Mutating a nanobody against ribosomal protein uS17

How do you grip a surface made mostly of small or polar side chains? That is the problem at this site on small ribosomal subunit protein uS17 from Candidatus Jorgensenbacteria, where strands rich in threonine and glycine offer a few aliphatic groups among charged ones. All structures and outcomes here are computed, and none has been checked by experiment.

Target: MRKLKGTIVSDTMNRTRVIEITRTKKHRRYERYFTVTKRLKADDPKNEYKTGEAVVIEETRPLSKEKRWRVVARISNK

Starting nanobody: QVQLVETGGGLVQPGGSLRLSCTASGFILYDYATTWYRQAPGKQRELVAVIASNDGGANYTDSVRGRFTISRDNTKNMVYLQMNSLKPEDTAVYYCNVYAIGSWGQGTQVTVSS

Predicted starting complex, target first:
């Protein structure tokens, strides 16, 4: 199961969180770094995770057309 | 060298307003989600607001919704927190954070005193 780390940018939908994943990638041909950003919907059946939290999401079977992820943990930033 | 610096804190009366600034150096804020947190003495750090990357929108914790506005000025590489209708319970040190970079600022003190 694939896991990703990101920031919750929206918690307004019931049982669903929007997570933003930003990665730095190296361009092989030019050997330069650039950013790639995705926004993914993840299941939060208890409405437990809130906007602004850093979280781990895990890939699941599709729960809806757009929801293929589940929030599984909070990332502590201490 | 990656750095975030918060400014704009101060002493204000209840009902007043302040605008906090978060200035980034070493990376472009537009490319990342930026989060404001706050921490009152003796309390756990709490989430306030987030602005998504690439003009992706803003969201707020319930206690500040309708009173606070997070925004970004990409020409200055800054994120702002406009705080209106301030209350004593808003008293805290305010921090900006970009999780993807792992960066925090030093914080700016906001005191709302009757």
């Amino acid at each position: 199961m694939r896991k990703l780390k990101g920031t919750i940018v929206s918690d307004t939908m019931n049982r669903t969180r929007v997570i933003e994943i930003t990665r730095t990638k190296k361009h092989r041909r030019y050997e330069r770094y650039f950013t790639v950003t995705k926004r993914l919907k993840a299941d939060d059946p208890k409405n437990e995770y809130k906007t602004g939290e850093a979280v781990v999401i895990e890939e699941t079977r599709p729960l809806s057309k757009e929801k293929r992820w589940r929030v599984v943990a909070r990332i502590s930033n201490k | 060298q990656v750095q975030l610096v918060e400014t704009g804190g101060g002493l204000v009366q209840p009902g007043g307003s302040l605008r906090l600034s978060c200035t980034a150096s070493g990376f472009i804020l537009y490319d990342y989600a930026t989060t404001w947190y706050r921490q009152a003495p003796g309390k756990q750090r709490e989430l306030v607001a987030v602005i998504a990357s690439n003009d992706g929108g803003a969201n707020y914790t319930d206690s500040v919704r309708g009173r606070f506005t997070i925004s970004r000025d990409n020409t200055k590489n800054m994120v702002y927190l406009q705080m209106n209708s301030l209350k004593p319970e808003d008293t805290a040190v305010y921090y900006c954070n970009v999780y993807a970079i792992g960066s925090w600022g030093q914080g700016t003190q906001v005191t709302v005193s009757s």

Numbering is sequential along each chain, not an antibody scheme. Mutations are always in the binder, and the starting nanobody is the first running best.

1. With the running best as the baseline, Ala33Pro/Asn54Arg raises predicted affinity. In CDR1, proline gives up alanine's backbone hydrogen bond to target Glu20 but packs against Thr7, Val9 and Glu20, and may stiffen the loop. Arg54 in CDR2, like the asparagine, only grazes the target. The binder's Asp31 gains a backbone hydrogen bond to target Thr37. Both mutations carry forward.

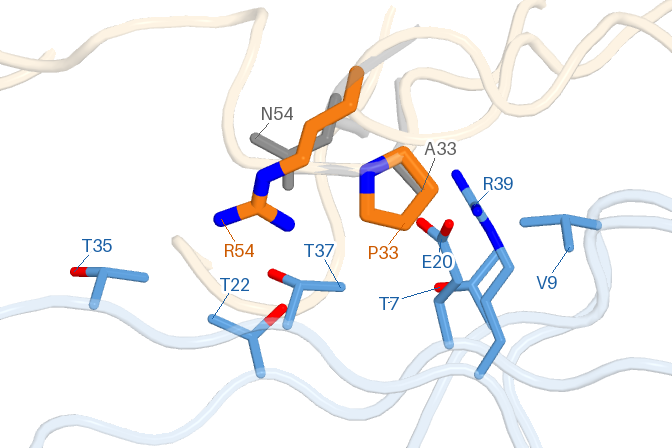
Ala33Pro/Asn54Arg near target Val9, Glu20 and Arg39, with old side chains gray, new ones orange and target residues blue. Each close-up shows one of several predicted models, with close polar atoms joined by dashes; the discussion ignores those that don't recur across predictions.

2. From what the model says, Tyr32His/Pro33Phe likely diminishes binding greatly. Tyr32 rests on target Thr22 and Thr35, and Pro33 sits against the neighboring strands. The mutant has no reliable pose, so I can only infer that phenylalanine crowds the proline's spot or histidine covers the threonines poorly.

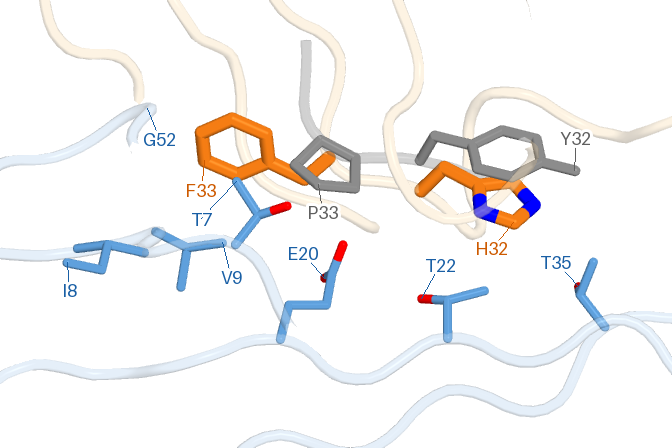
Tyr32His/Pro33Phe near target Val9, Glu20, Thr22 and Thr35.

3. In the Val50Gln/Ser53Tyr variant, predicted recognition is far poorer than in the running best, with no trustworthy placement. In CDR2, Val50 covers target Val9 and Gly52, while Ser53 hydrogen-bonds to Glu20 and, through backbone, Arg39. Glutamine may be too polar for the first job, and tyrosine too long for the second.

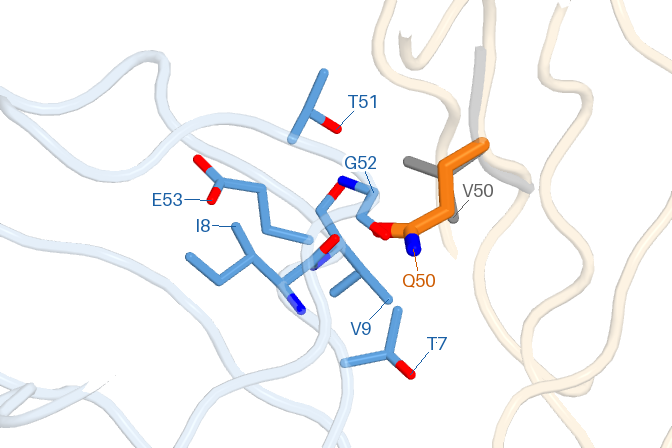
Val50Gln, laid onto the earlier design's pose, near target Val9, Thr51 and Gly52.

4. The Gly56Thr/Tyr99Phe variant is predicted to bind less tightly than the running best. Thr56 in CDR2 hydrogen-bonds to target Arg39, which glycine only brushes. In CDR3, Phe99 keeps tyrosine's contacts with target Ala54 and Ile75 and trades Lys5 for Gly6. The binder's Ala100 leaves target Thr22, but the contacts don't clearly explain the drop.

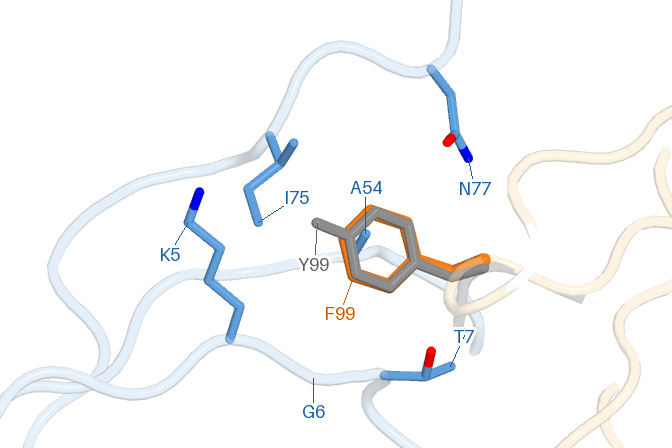
Tyr99Phe near target Lys5, Gly6, Ala54 and Ile75.

5. With Tyr32Lys/Ser53Trp, affinity will probably decrease sharply, and the model finds no convincing complex. Lysine removes the ring lying over target Thr22 and Thr35, while tryptophan puts great bulk where a small hydroxyl meets target Glu20. Either could be responsible.

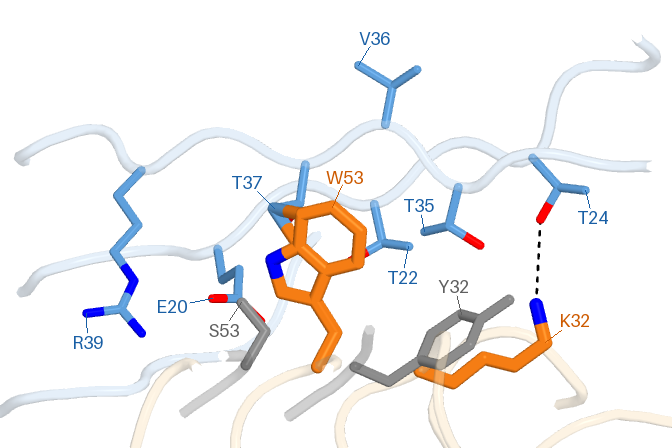
Tyr32Lys/Ser53Trp near target Glu20, Thr22, Thr35 and Arg39.

6. When Ser53Arg/Asn59Met is introduced into the running best, predicted binding is greatly weakened and the pose is uncertain. Arginine might pair with target Glu20, but it is long and would also sit near target Arg39. Methionine cannot reproduce the hydrogen bond from Asn59, in CDR2, to the backbone of target Val9.

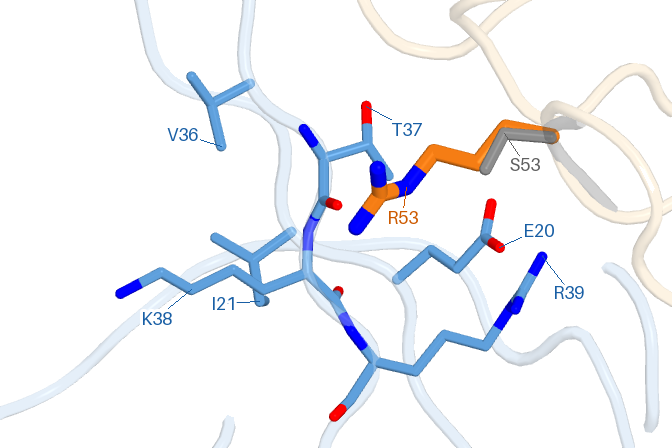
Ser53Arg, laid onto the earlier design's pose, near target Glu20, Thr37 and Arg39.

7. Against the running best, Gly56Leu/Tyr99Phe lowers predicted affinity. Leu56 lies against target Arg39, and Phe99 keeps the tyrosine's partners and adds target Gly6, while the binder's Ser53 slips off target Thr37. As in mutant 4, touching Arg39 from position 56 brings no net gain. Perhaps the loop needs glycine's flexibility, though both mutants also share Phe99.

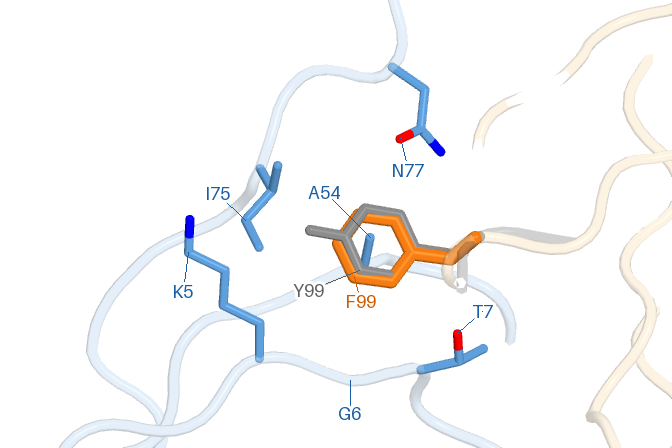
Tyr99Phe beside target Lys5, Gly6, Ala54 and Ile75.

8. According to the model, Pro33Met/Tyr99Glu likely diminishes binding severely, leaving no dependable pose. Methionine replaces a compact ring with a long, flexible chain. Glutamate could in principle pair with target Lys5, but it puts a charge where an aromatic ring covers nonpolar Ala54 and Ile75.

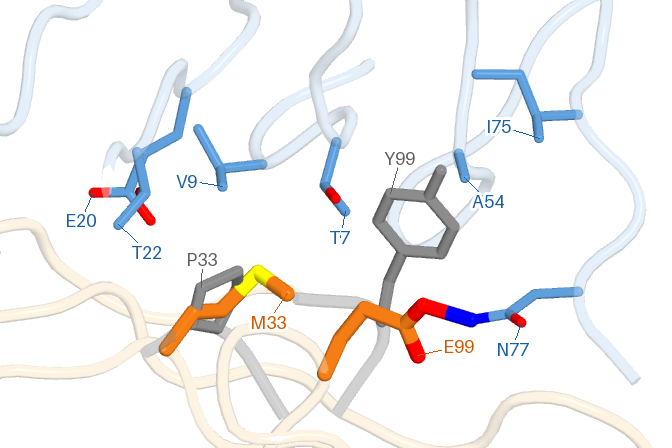
Pro33Met/Tyr99Glu near target Val9, Glu20, Ala54 and Ile75.

9. In the Pro33Val/Gly56Ser variant, modelled recognition is much poorer than in the running best, and the binder cannot be placed reliably. The old contacts hardly explain this, since valine is close to proline in size and Gly56 scarcely reaches target Arg39. Both mutations change backbone preferences, so loop shape may be the issue.

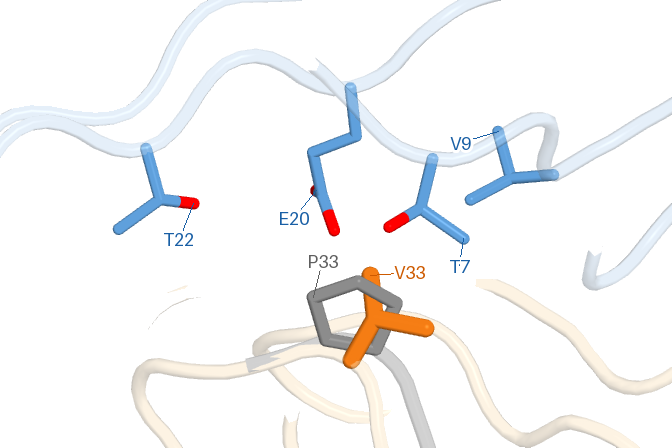
Pro33Val near target Thr7, Val9, Glu20 and Thr22.

10. The Pro33Ala/Tyr99Ile variant is expected to bind far less tightly than the running best, with no credible pose. Alanine fits at position 33 in the starting design, which casts some suspicion on isoleucine. It is hydrophobic, but may lack the flat reach to span target Lys5, Ala54 and Ile75.

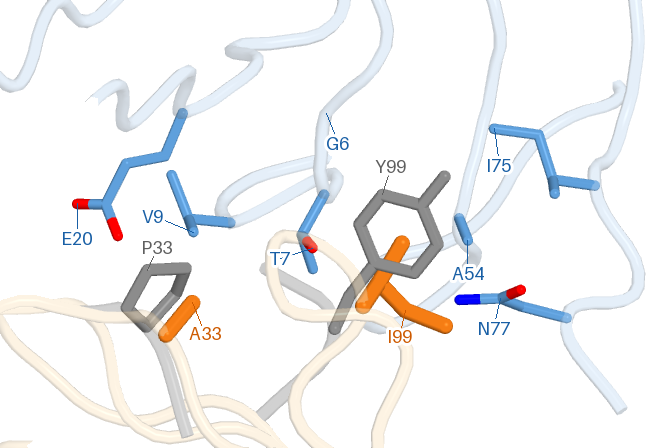
Pro33Ala/Tyr99Ile near target Val9, Glu20, Ala54 and Ile75.

11. Given Ser53Asp/Tyr99His, affinity will probably fall steeply, and no well-defined complex emerges. Aspartate puts a negative charge where serine hydrogen-bonds to target Glu20, inviting repulsion. Histidine keeps a ring at position 99, but a smaller, more polar one that may suit target Ala54 and Ile75 less well.

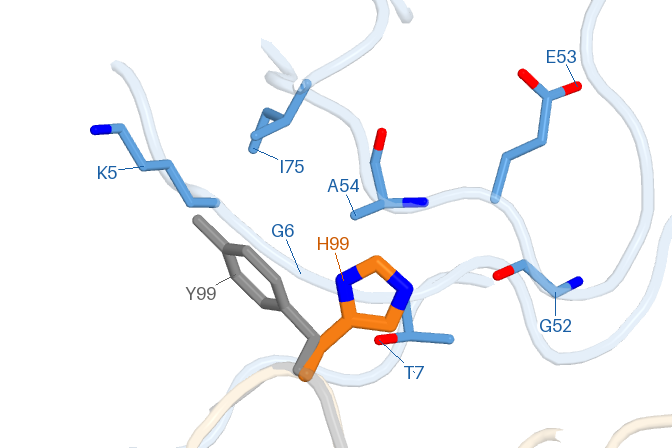
Tyr99His, laid onto the earlier design's pose, near target Lys5, Ala54 and Ile75.

12. When Asp31Leu/Ser53Thr is introduced, predicted binding is improved. Leu31 in CDR1 keeps the backbone hydrogen bond to target Thr37 and adds packing on target Thr35. Thr53 retains serine's hydrogen bonds and now also presses against Glu20, presumably thanks to its extra methyl. Elsewhere, the binder's Asp55 forms a salt bridge with target Arg39, and its Tyr37 and Asn97 hydrogen-bond to target Asn77. The pair joins the running best.

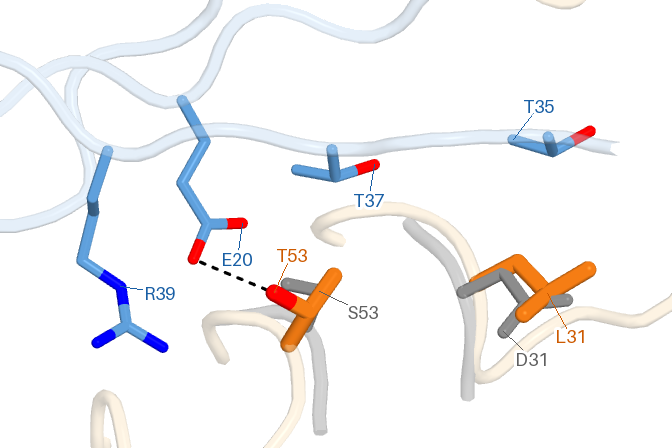
Asp31Leu/Ser53Thr near target Glu20, Thr35, Thr37 and Arg39.

13. Relative to the updated running best, Thr35Leu/Tyr99Phe raises predicted affinity. The binder's Thr35, in CDR1, hardly reaches target Thr7 and Gly52, whereas leucine settles on both, although binder Pro33 and Val50 lose their contacts there. Phe99 trades target Lys5 for Gly6 and keeps Ala54 and Ile75. Since Phe99 also appears in two weaker mutants, leucine is the likelier contributor, but neither is tested alone. Both are kept.

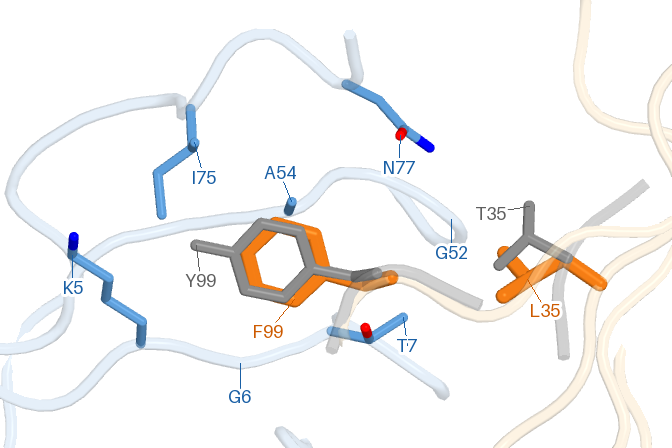
Thr35Leu/Tyr99Phe near target Gly6, Thr7, Gly52, Ala54 and Ile75.

14. The model suggests that Ala52Ser/Asp55Val likely diminishes binding a great deal. In CDR2, Ser52 still touches target Val9, though with a more polar group. Val55 loses the salt bridge to target Arg39 and finds no steady partner. The binder's Thr53 and Arg54 also lose backbone-mediated hydrogen bonds to target Arg39 and Thr37, so the loop's polar network seems to loosen.

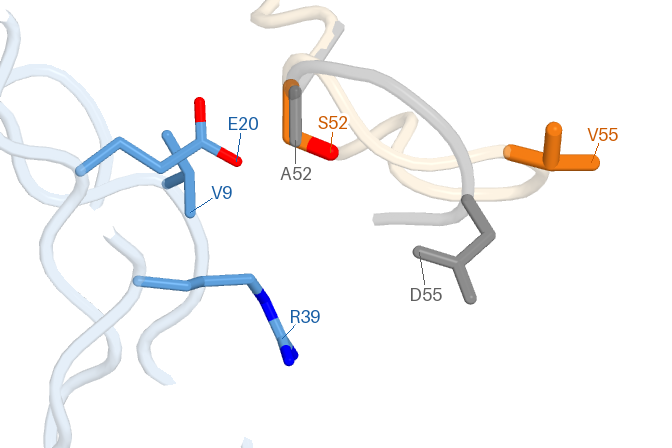
Ala52Ser/Asp55Val near target Val9, Glu20 and Arg39.

15. In the Tyr32Phe/Arg54Gln variant, predicted recognition is far poorer than in the running best. Phe32 keeps target Thr22 but loses target Thr35. Glutamine removes a like charge beside target Arg39, yet it also drops Arg54's hydrogen bond to the target's Thr37 backbone, and the binder's Asp55 loses its salt bridge. These losses apparently outweigh any relief from repulsion.

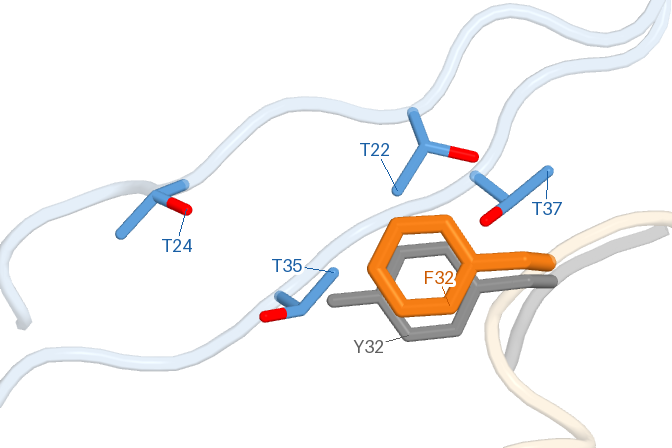
Tyr32Phe near target Thr22, Thr24, Thr35 and Thr37.

16. The Ala52Leu/Thr53His variant is predicted to bind much less tightly than the running best, and its pose is unresolved. Both mutations enlarge residues that already touch the target, Ala52 at Val9 and Thr53 at Glu20 and Thr37. Crowding is a plausible cause.

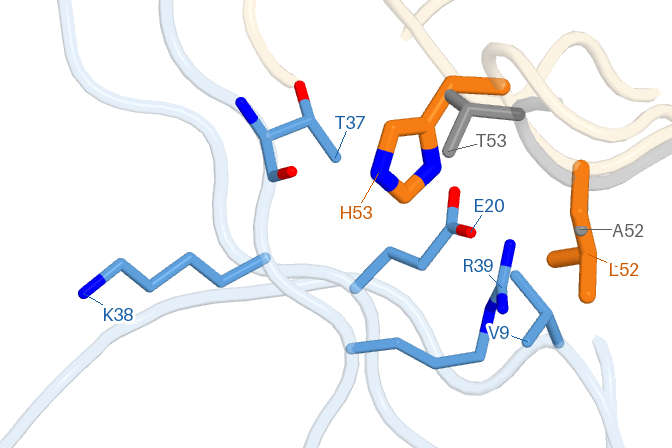
Ala52Leu/Thr53His, laid onto the earlier design's pose, near target Val9, Glu20 and Arg39.

The best design overall is mutant 13, Asp31Leu/Ala33Pro/Thr35Leu/Ser53Thr/Asn54Arg/Tyr99Phe. It is predicted to bind far better than the start, with moderate confidence in the interface.

Final nanobody: QVQLVETGGGLVQPGGSLRLSCTASGFILYLYPTLWYRQAPGKQRELVAVIATRDGGANYTDSVRGRFTISRDNTKNMVYLQMNSLKPEDTAVYYCNVFAIGSWGQGTQVTVSS

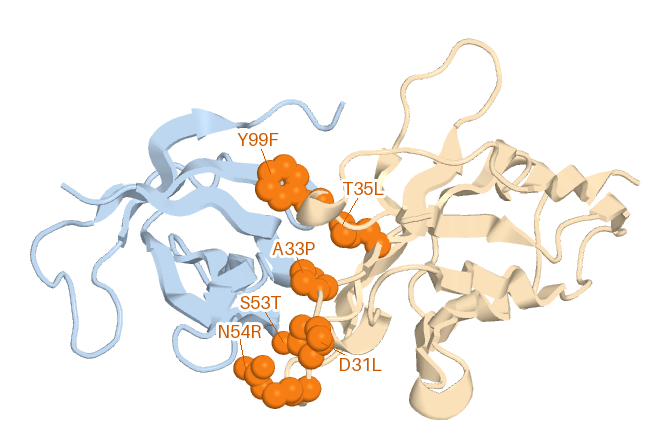
The final complex, target pale blue and binder pale orange, with side chains that differ from the start as orange spheres.

So what does this target want? Because mutations come in pairs, single-position preferences remain inferences. The predictions favor a polar CDR2 anchor: a small hydroxyl residue at 53 against target Glu20, Arg54 bonding to the target's Thr37 backbone, Asp55 paired with target Arg39, and Asn59 bonding to the target's Val9 backbone. Around it they favor close nonpolar cover, with Pro33, Val50 and Ala52 on target Val9, Leu35 over target Thr7 and Gly52, Leu31 and Tyr32 on the target's threonines, and phenylalanine or tyrosine at 99 over target Ala54 and Ile75. They argue against bulk at 33, 52 and 53, charge at 53 or 99, and replacing Gly56 just to reach target Arg39.